# Editing a minibinder against a PIN domain-containing protein from Comamonadaceae

Target sequence: MLVVDASAFASWAFPDEGRDRVSQALIRVMTQEESATSTAIFPLEAMHAAGRALARGRFSPAAHQHVLRLLSRLPVALAPMRVSPLEFWSWSQPLGLTPYDAAYLRLALDLEAPLVTMDRALQRACHQIDHPVITDLT

Starting minibinder: AFLALLKNLFSAVLDEEEFRDFRREIRRWLRDNKPDFRDDEDEEDFIDRLDDAEYGALYDFIFQQLARVRRRRRRR

The two are predicted to dock like this:
């Protein structure tokens, strides 16, 4: 079981290089060698990142369409947040994360699953609490 | 566009030769499953014309084929 965030998907699917660990994790998910879960905001964040990449000229319109179709096929289960806003805020505050980033980490903690990410704030938070992270960040 | 995306997606697990072999399997699947696909036609142009259901079938084939390749490697 893995938890994946939008930055992991983008680093795998968008034009980029040197993403061996994250790409291999996403491939294991796509080939059913590994199960994956994410937050309910994951598809919206991934779509937003793809739209920004299109606007910045990283994708042709055809490539952007292919990436969105890939996203719709990604076998990632979406989990609702089950924690009250006050409890969540109190827990996340020492980690210095936005609520969106903290949601991915909370889900990974609750599932006892590694977090797959290319976000430095999430990598730092995982290290702070000694939680397993799969990333290509140095 | 489509084949460049695919090469990028698989670059962590397929080398150049293995990806060329994989492209040949995609072309074979198109011949076998799309009667209006011509042998002298560019597969990227044809794939750009597929509707959503046809894209779904192509993606299903692609990742099923990749899973077969990866299972064979684990047996070696």
């Amino acid at each position: 079981m893995l938890v994946v965030d939008a930055s992991a998907f983008a680093s795998w699917a968008f034009p980029d290089e040197g993403r061996d660990r994250v790409s291999q994790a996403l491939i294991r998910v796509m080939t059913q060698e590994e199960s994956a879960t994410s937050t309910a905001i994951f598809p919206l964040e991934a779509m937003h990142a793809a739209g920004r990449a299109l606007a910045r000229g990283r994708f042709s319109p055809a490539a952007h369409q292919h990436v969105l179709r890939l996203l719709s096929r990604l076998p990632v289960a979406l989990a609702p947040m089950r924690v009250s806003p006050l409890e969540f805020w109190s827990w996340s505050q020492p980690l210095g994360l936005t609520p969106y980033d903290a949601a991915y980490l909370r889900l990974a903690l609750d599932l006892e699953a590694p977090l797959v990410t290319m976000d430095r704030a999430l990598q730092r938070a995982c290290h702070q609490i000694d939680h397993p992270v799969i990333t290509d960040l140095t | 566009a489509f084949l460049a995306l695919l090469k990028n997606l698989f670059s962590a697990v397929l080398d150049e030769e293995e990806f060329r072999d994989f492209r040949r399997e995609i072309r074979r699947w198109l011949r076998d499953n799309k009667p209006d696909f011509r042998d002298d036609e560019d597969e990227e142009d044809f794939i750009d014309r597929l509707d959503d259901a046809e894209y779904g079938a192509l993606y299903d084939f692609i990742f099923q084929q990749l899973a077969r390749v990866r299972r064979r490697r684990r047996r070696r």

Every structure and binding outcome here is a computer prediction rather than a laboratory measurement.

## 1. Positions 1, 55, 70 and 74

A to E at position 1, Y to W at 55, R to W at 70 and R to K at 74: keep or toss? Toss; predicted binding is far worse than in the starting binder, which remains the working design.

In the binder's fourth helix, W70 gives up arginine's salt bridge to target E33, and W55 loses tyrosine's hydrogen bond to target H66. K74 still pairs with target E33, while E1 gains a hydrogen bond to target S60. The lost polar links may explain the drop, but no edit is isolated.

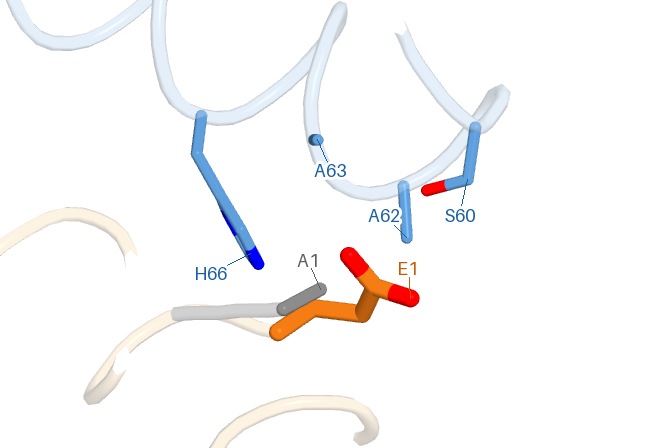
A to E at position 1 beside target S60, A62, A63 and H66, with the old side chain gray, the new one orange and target residues blue. Throughout, dashed lines are the polar contacts of just the one model drawn; a bond that most other predictions lack is treated as absent in the text.

## 2. Position 12

Does the variant with A to V at position 12 bind better or worse than the working design? Neither; predicted binding is about the same, so alanine stays.

This binder loop residue only grazes target D20, S23 and Q24, whereas valine rests against them. A greasy side chain probably gains little on such a polar patch.

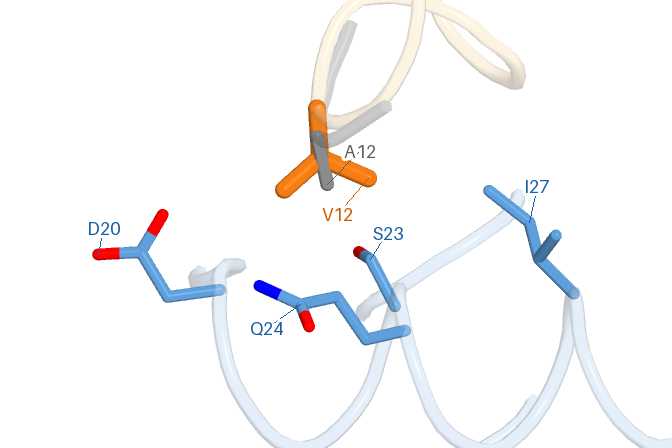
A to V at position 12, with target D20, S23, Q24 and I27.

## 3. Positions 8, 48, 55 and 60

Should N to G at position 8, D to G at 48, Y to R at 55 and D to N at 60 weaken binding? Yes, the prediction is far worse, and all are discarded.

The variant has no reliable docked position. In the working design, binder N8 hydrogen-bonds to target R19 and the backbone of W12 and F14, binder D48 and Y55 hydrogen-bond to target H66, and binder D60 pairs with target R73. Stripping these partners together plausibly undoes the fit, though their separate shares are unknown.

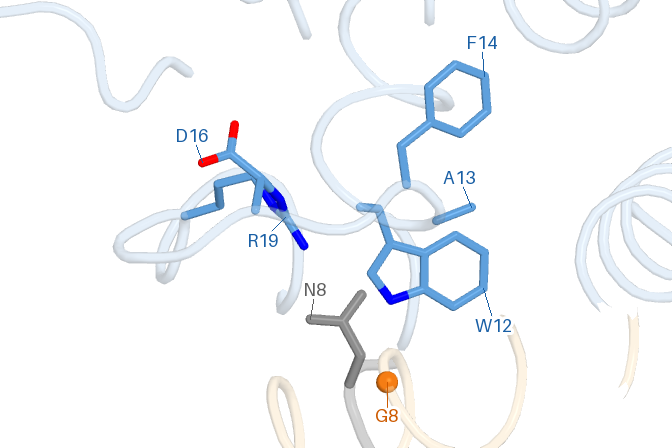
N to G at position 8, laid onto the earlier design's pose, with target W12, A13, F14, D16 and R19.

## 4. Position 9

Does L to V at position 9 make this a better binder? No, it is predicted to be far worse, so leucine stays.

From the binder's first helix, L9 nestles against target W12, A13 and L70. Valine keeps the backbone hydrogen bond to target W12 but no longer reaches target L70. The shorter side chain likely leaves this hydrophobic patch underfilled, and its branching also suits a helix less well.

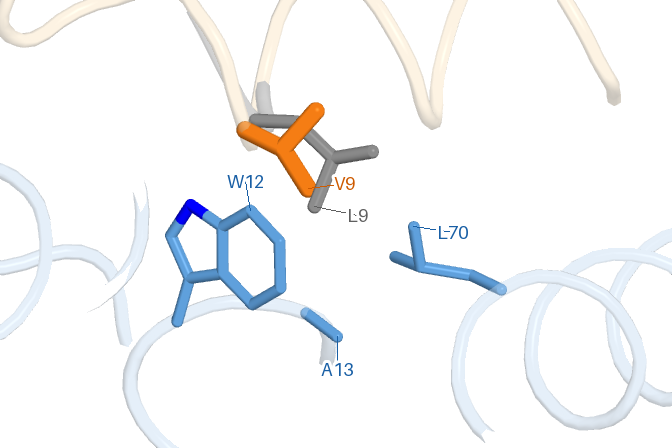
L to V at position 9, with target W12, A13 and L70.

## 5. Position 66

L to N at position 66: keep or toss? Toss; modelled binding worsens.

Binder L66, in the fourth helix, leans on target T31. Asparagine loses that contact and merely brushes target I27, which binder R70 also stops pressing against. Despite new contacts elsewhere, a short polar side chain seems a poor substitute for leucine's nonpolar surface.

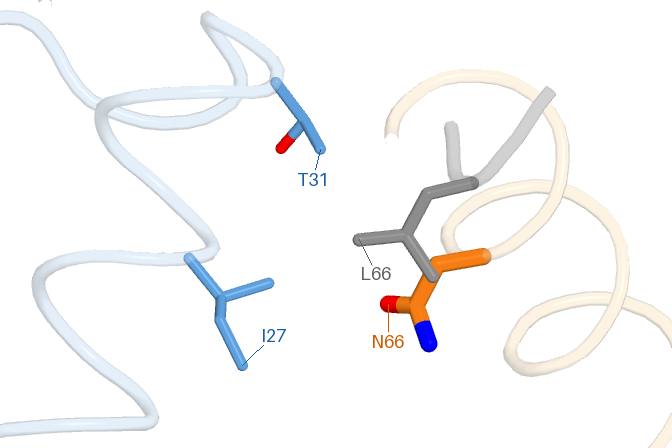
L to N at position 66, with target I27 and T31.

## 6. Positions 2, 8, 67 and 70

Is binding better or worse with F to M at position 2, N to K at 8, A to R at 67 and R to I at 70? Far worse in the prediction, so the working design stands.

Binder M2 still meets target H66. Binder K8 hydrogen-bonds to the target backbone at S11, W12 and E17, and binder R67 does so at T31. However, binder I70 cannot form a salt bridge with target E33. That loss is a possible cause, though this variant cannot single it out.

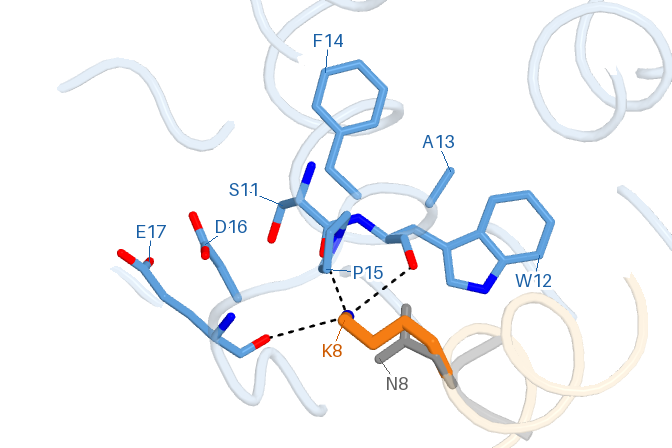
N to K at position 8, with target residues S11 through E17.

## 7. Positions 2, 59, 63 and 74

Should the variant with F to L at position 2, Y to N at 59, F to Y at 63 and R to L at 74 bind worse than the working design? Yes, it is expected to bind far worse and is set aside.

No dependable binding arrangement emerges. Binder F2 had rested on target H66, binder Y59 and F63 had flanked target L70, and binder R74 had paired with target E33. Adding polar groups beside a hydrophobic patch while removing a charge pair could explain the result.

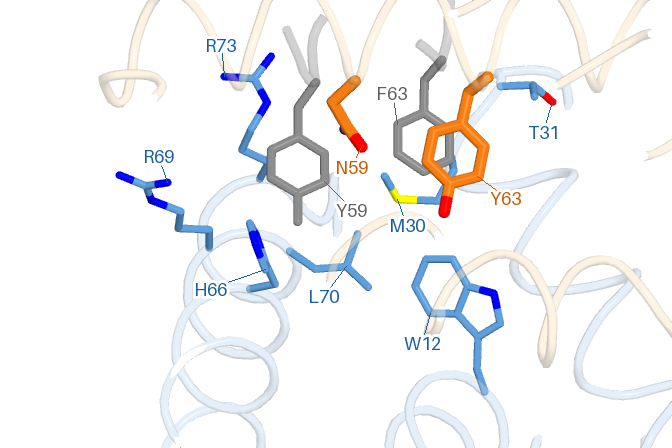
F to Y at position 63 and Y to N at 59, with target W12, M30, H66, R69, L70 and R73.

## 8. Position 9

Does L to R at position 9 improve the binder? No, computed binding is worse, and leucine is retained.

Arginine still reaches target W12, A13 and L70, and adds a hydrogen bond to the backbone of A13. Nearby, binder L5 shifts off target V67 and binder N8 loses its bond to target W12. Together with valine's result, this suggests the site needs both reach and nonpolar character, since burying a charge is costly.

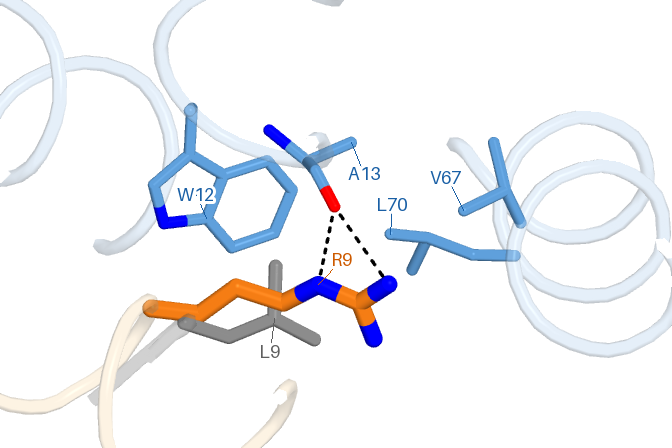
L to R at position 9, with target W12, A13, V67 and L70.

## 9. Position 74

R to W at position 74: keep or toss? Toss; predicted binding drops.

Near the binder's C terminus, R74 forms a salt bridge with target E33. Tryptophan makes no lasting contact with the target. As the only edit, it suggests that bulk cannot replace positive charge beside this glutamate.

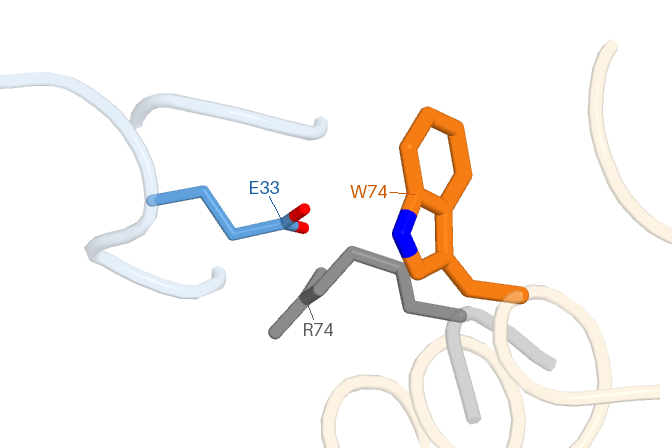
R to W at position 74, with target E33.

## 10. Position 70

Does R to Q at position 70 leave binding better or worse? Worse in the model, so arginine stays.

Binder R70 lies against target I27 and pairs with target E33. Shorter, neutral glutamine only skims target I27, T31 and E33. Binder F10 picks up target M30, but this apparently does not repay the loss of arginine's reach and charge.

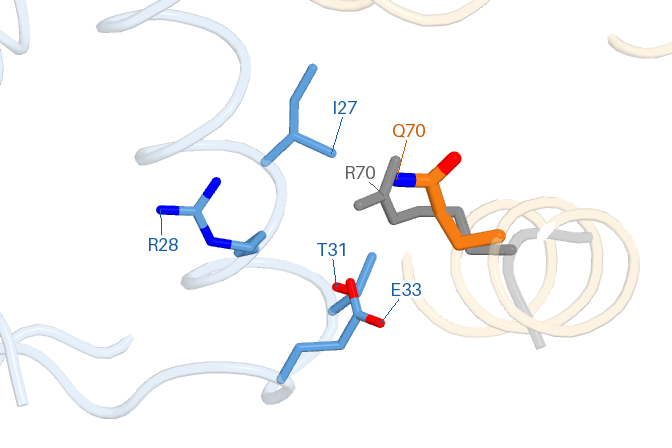
R to Q at position 70, with target I27, R28, T31 and E33.

## 11. Position 5

Should L to F at position 5 bind worse than the working design? No, it is predicted to bind better, and this variant becomes the working design.

In the binder's first helix, L5 touches target H66 and V67. Phenylalanine keeps both and extends to target L70. Fuller coverage of this hydrophobic patch seems to outweigh the accompanying losses: binder A1 leaves target A63, and the hydrogen bonds from binder N8 to target W12 and binder D48 to target H66 disappear.

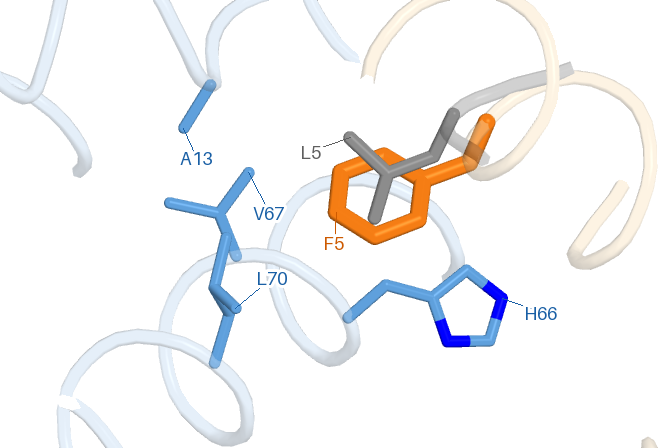
L to F at position 5, with target A13, H66, V67 and L70.

## 12. Positions 1, 56, 59 and 62

Do A to G at position 1, G to A at 56, Y to L at 59 and I to V at 62 make a better binder? Yes, predicted binding improves, and all are carried into the working design.

In the fourth helix, binder A56 settles against target R73, which glycine only grazed. Binder L59 keeps target R73 but gives up tyrosine's contacts with target H66, R69 and L70, while binder Y55 regains a hydrogen bond to target H66. Binder position 1 remains peripheral, and 62 has no consistent target contact. Alanine may also steady the helix, but no single edit can be credited.

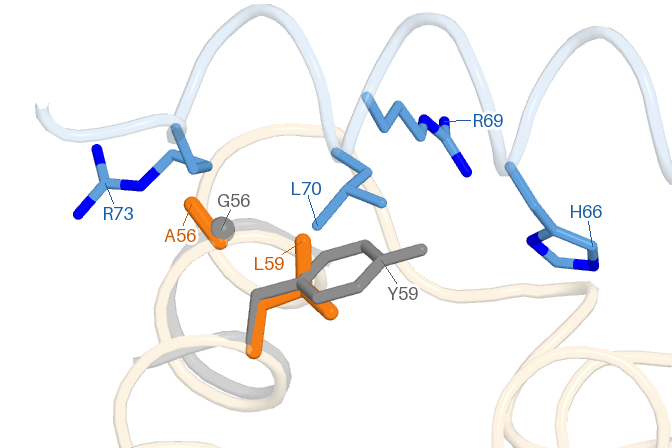
Y to L at position 59 and G to A at 56, with target H66, R69, L70 and R73.

## 13. Positions 2, 12, 13 and 74

F to Y at position 2, A to G at 12, V to A at 13 and R to I at 74: keep or toss? Toss; computed binding is far worse.

Binder Y2 and A13 keep their respective contacts with target H66 and I27. New hydrogen bonds run from the backbones of binder G12 to target Q24 and binder L50 to target R69. Binder I74, however, loses the salt bridge to target E33. That echoes the tryptophan result, although a smaller residue at 13 and a more flexible loop may also contribute.

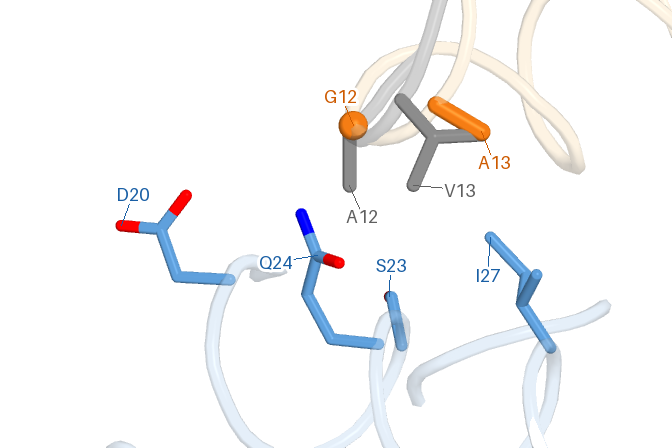
A to G at position 12 and V to A at 13, with target D20, S23, Q24 and I27.

## 14. Position 8

With N to H at position 8, is binding better or worse? Neither; the prediction is about the same, so asparagine stays.

In the working design, binder N8 now only brushes the target from W12 to D16. Histidine hydrogen-bonds to the backbone of target W12, F14 and E17 and rests against F14 and P15. These added contacts do not explain the unchanged outcome.

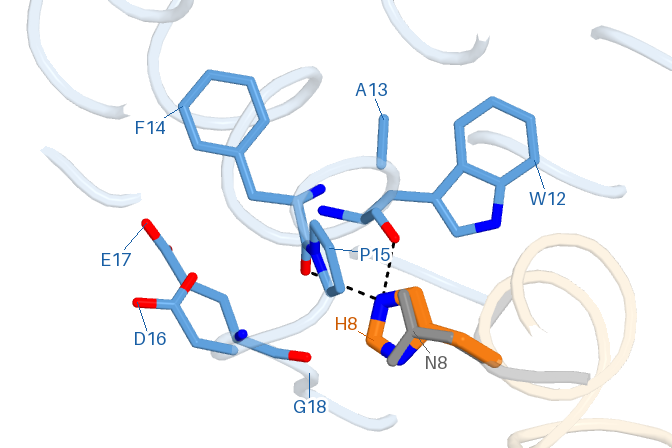
N to H at position 8, with target residues W12 through G18.

## 15. Position 8

Should the variant with N to L at position 8 bind worse? Yes, it is expected to, and the edit is dropped.

Leucine turns binder N8's light touch into firmer contact with target P15, but its side chain cannot hydrogen-bond to the nearby target backbone. Since histidine is tolerated, this spot seems to prefer a polar residue.

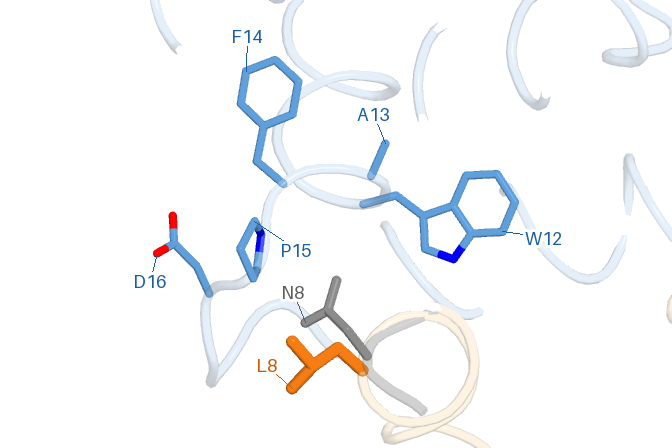
N to L at position 8, with target W12, A13, F14, P15 and D16.

## 16. Positions 1, 9, 59 and 63

Do G to Y at position 1, L to V at 9, L to V at 59 and F to E at 63 improve the binder? No, predicted binding is far worse, and none is kept.

The variant cannot be placed reliably on the target. Valine at binder position 9 was already damaging alone in an earlier background. Glutamate at 63 also puts a charge where phenylalanine met target W12, M30 and L70, which may compound the harm. The effects at 1 and 59 cannot be separated out.

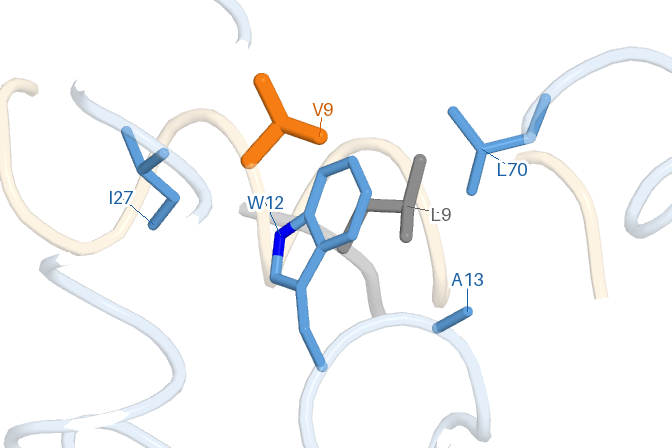
L to V at position 9, with target W12, A13, I27 and L70.

## What the predictions favor

The best design comes from variant 12, with a confidently modelled interface and better predicted binding than the start. It carries A to G at position 1, L to F at 5, G to A at 56, Y to L at 59 and I to V at 62.

Final sequence: GFLAFLKNLFSAVLDEEEFRDFRREIRRWLRDNKPDFRDDEDEEDFIDRLDDAEYAALLDFVFQQLARVRRRRRRR

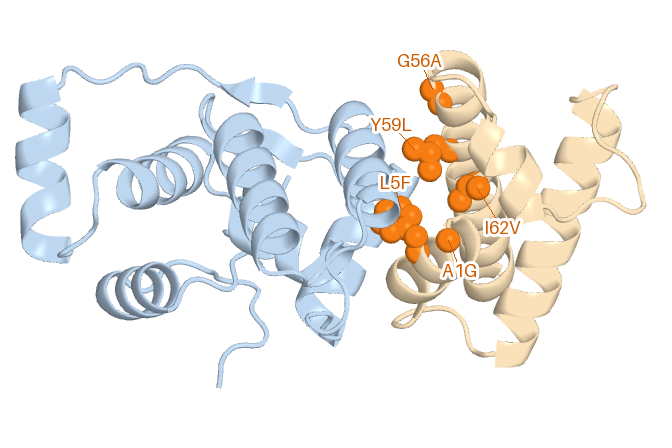
The final complex, with the target pale blue, the binder pale orange and side chains that differ from the start as orange spheres.

The predictions favor large nonpolar side chains around target W12 and L70: phenylalanine at binder position 5, leucine at 9 and, on evidence from combined edits only, phenylalanine at 63. Leucine at binder position 66 suits target T31, and arginines at binder positions 70 and 74 suit target E33.

The modelled interface also sets binder F2 and Y55 against target H66, binder D52 against target R69, and binder A56, L59 and D60 against target R73, though none is tested alone. Binder position 8 accepts asparagine or histidine, and 12 accepts alanine or valine.

The predictions argue against shortening or charging binder position 9, placing leucine at 8 or asparagine at 66, and removing the positive charge at 70 or 74. Extra contacts alone do not ensure better predicted binding.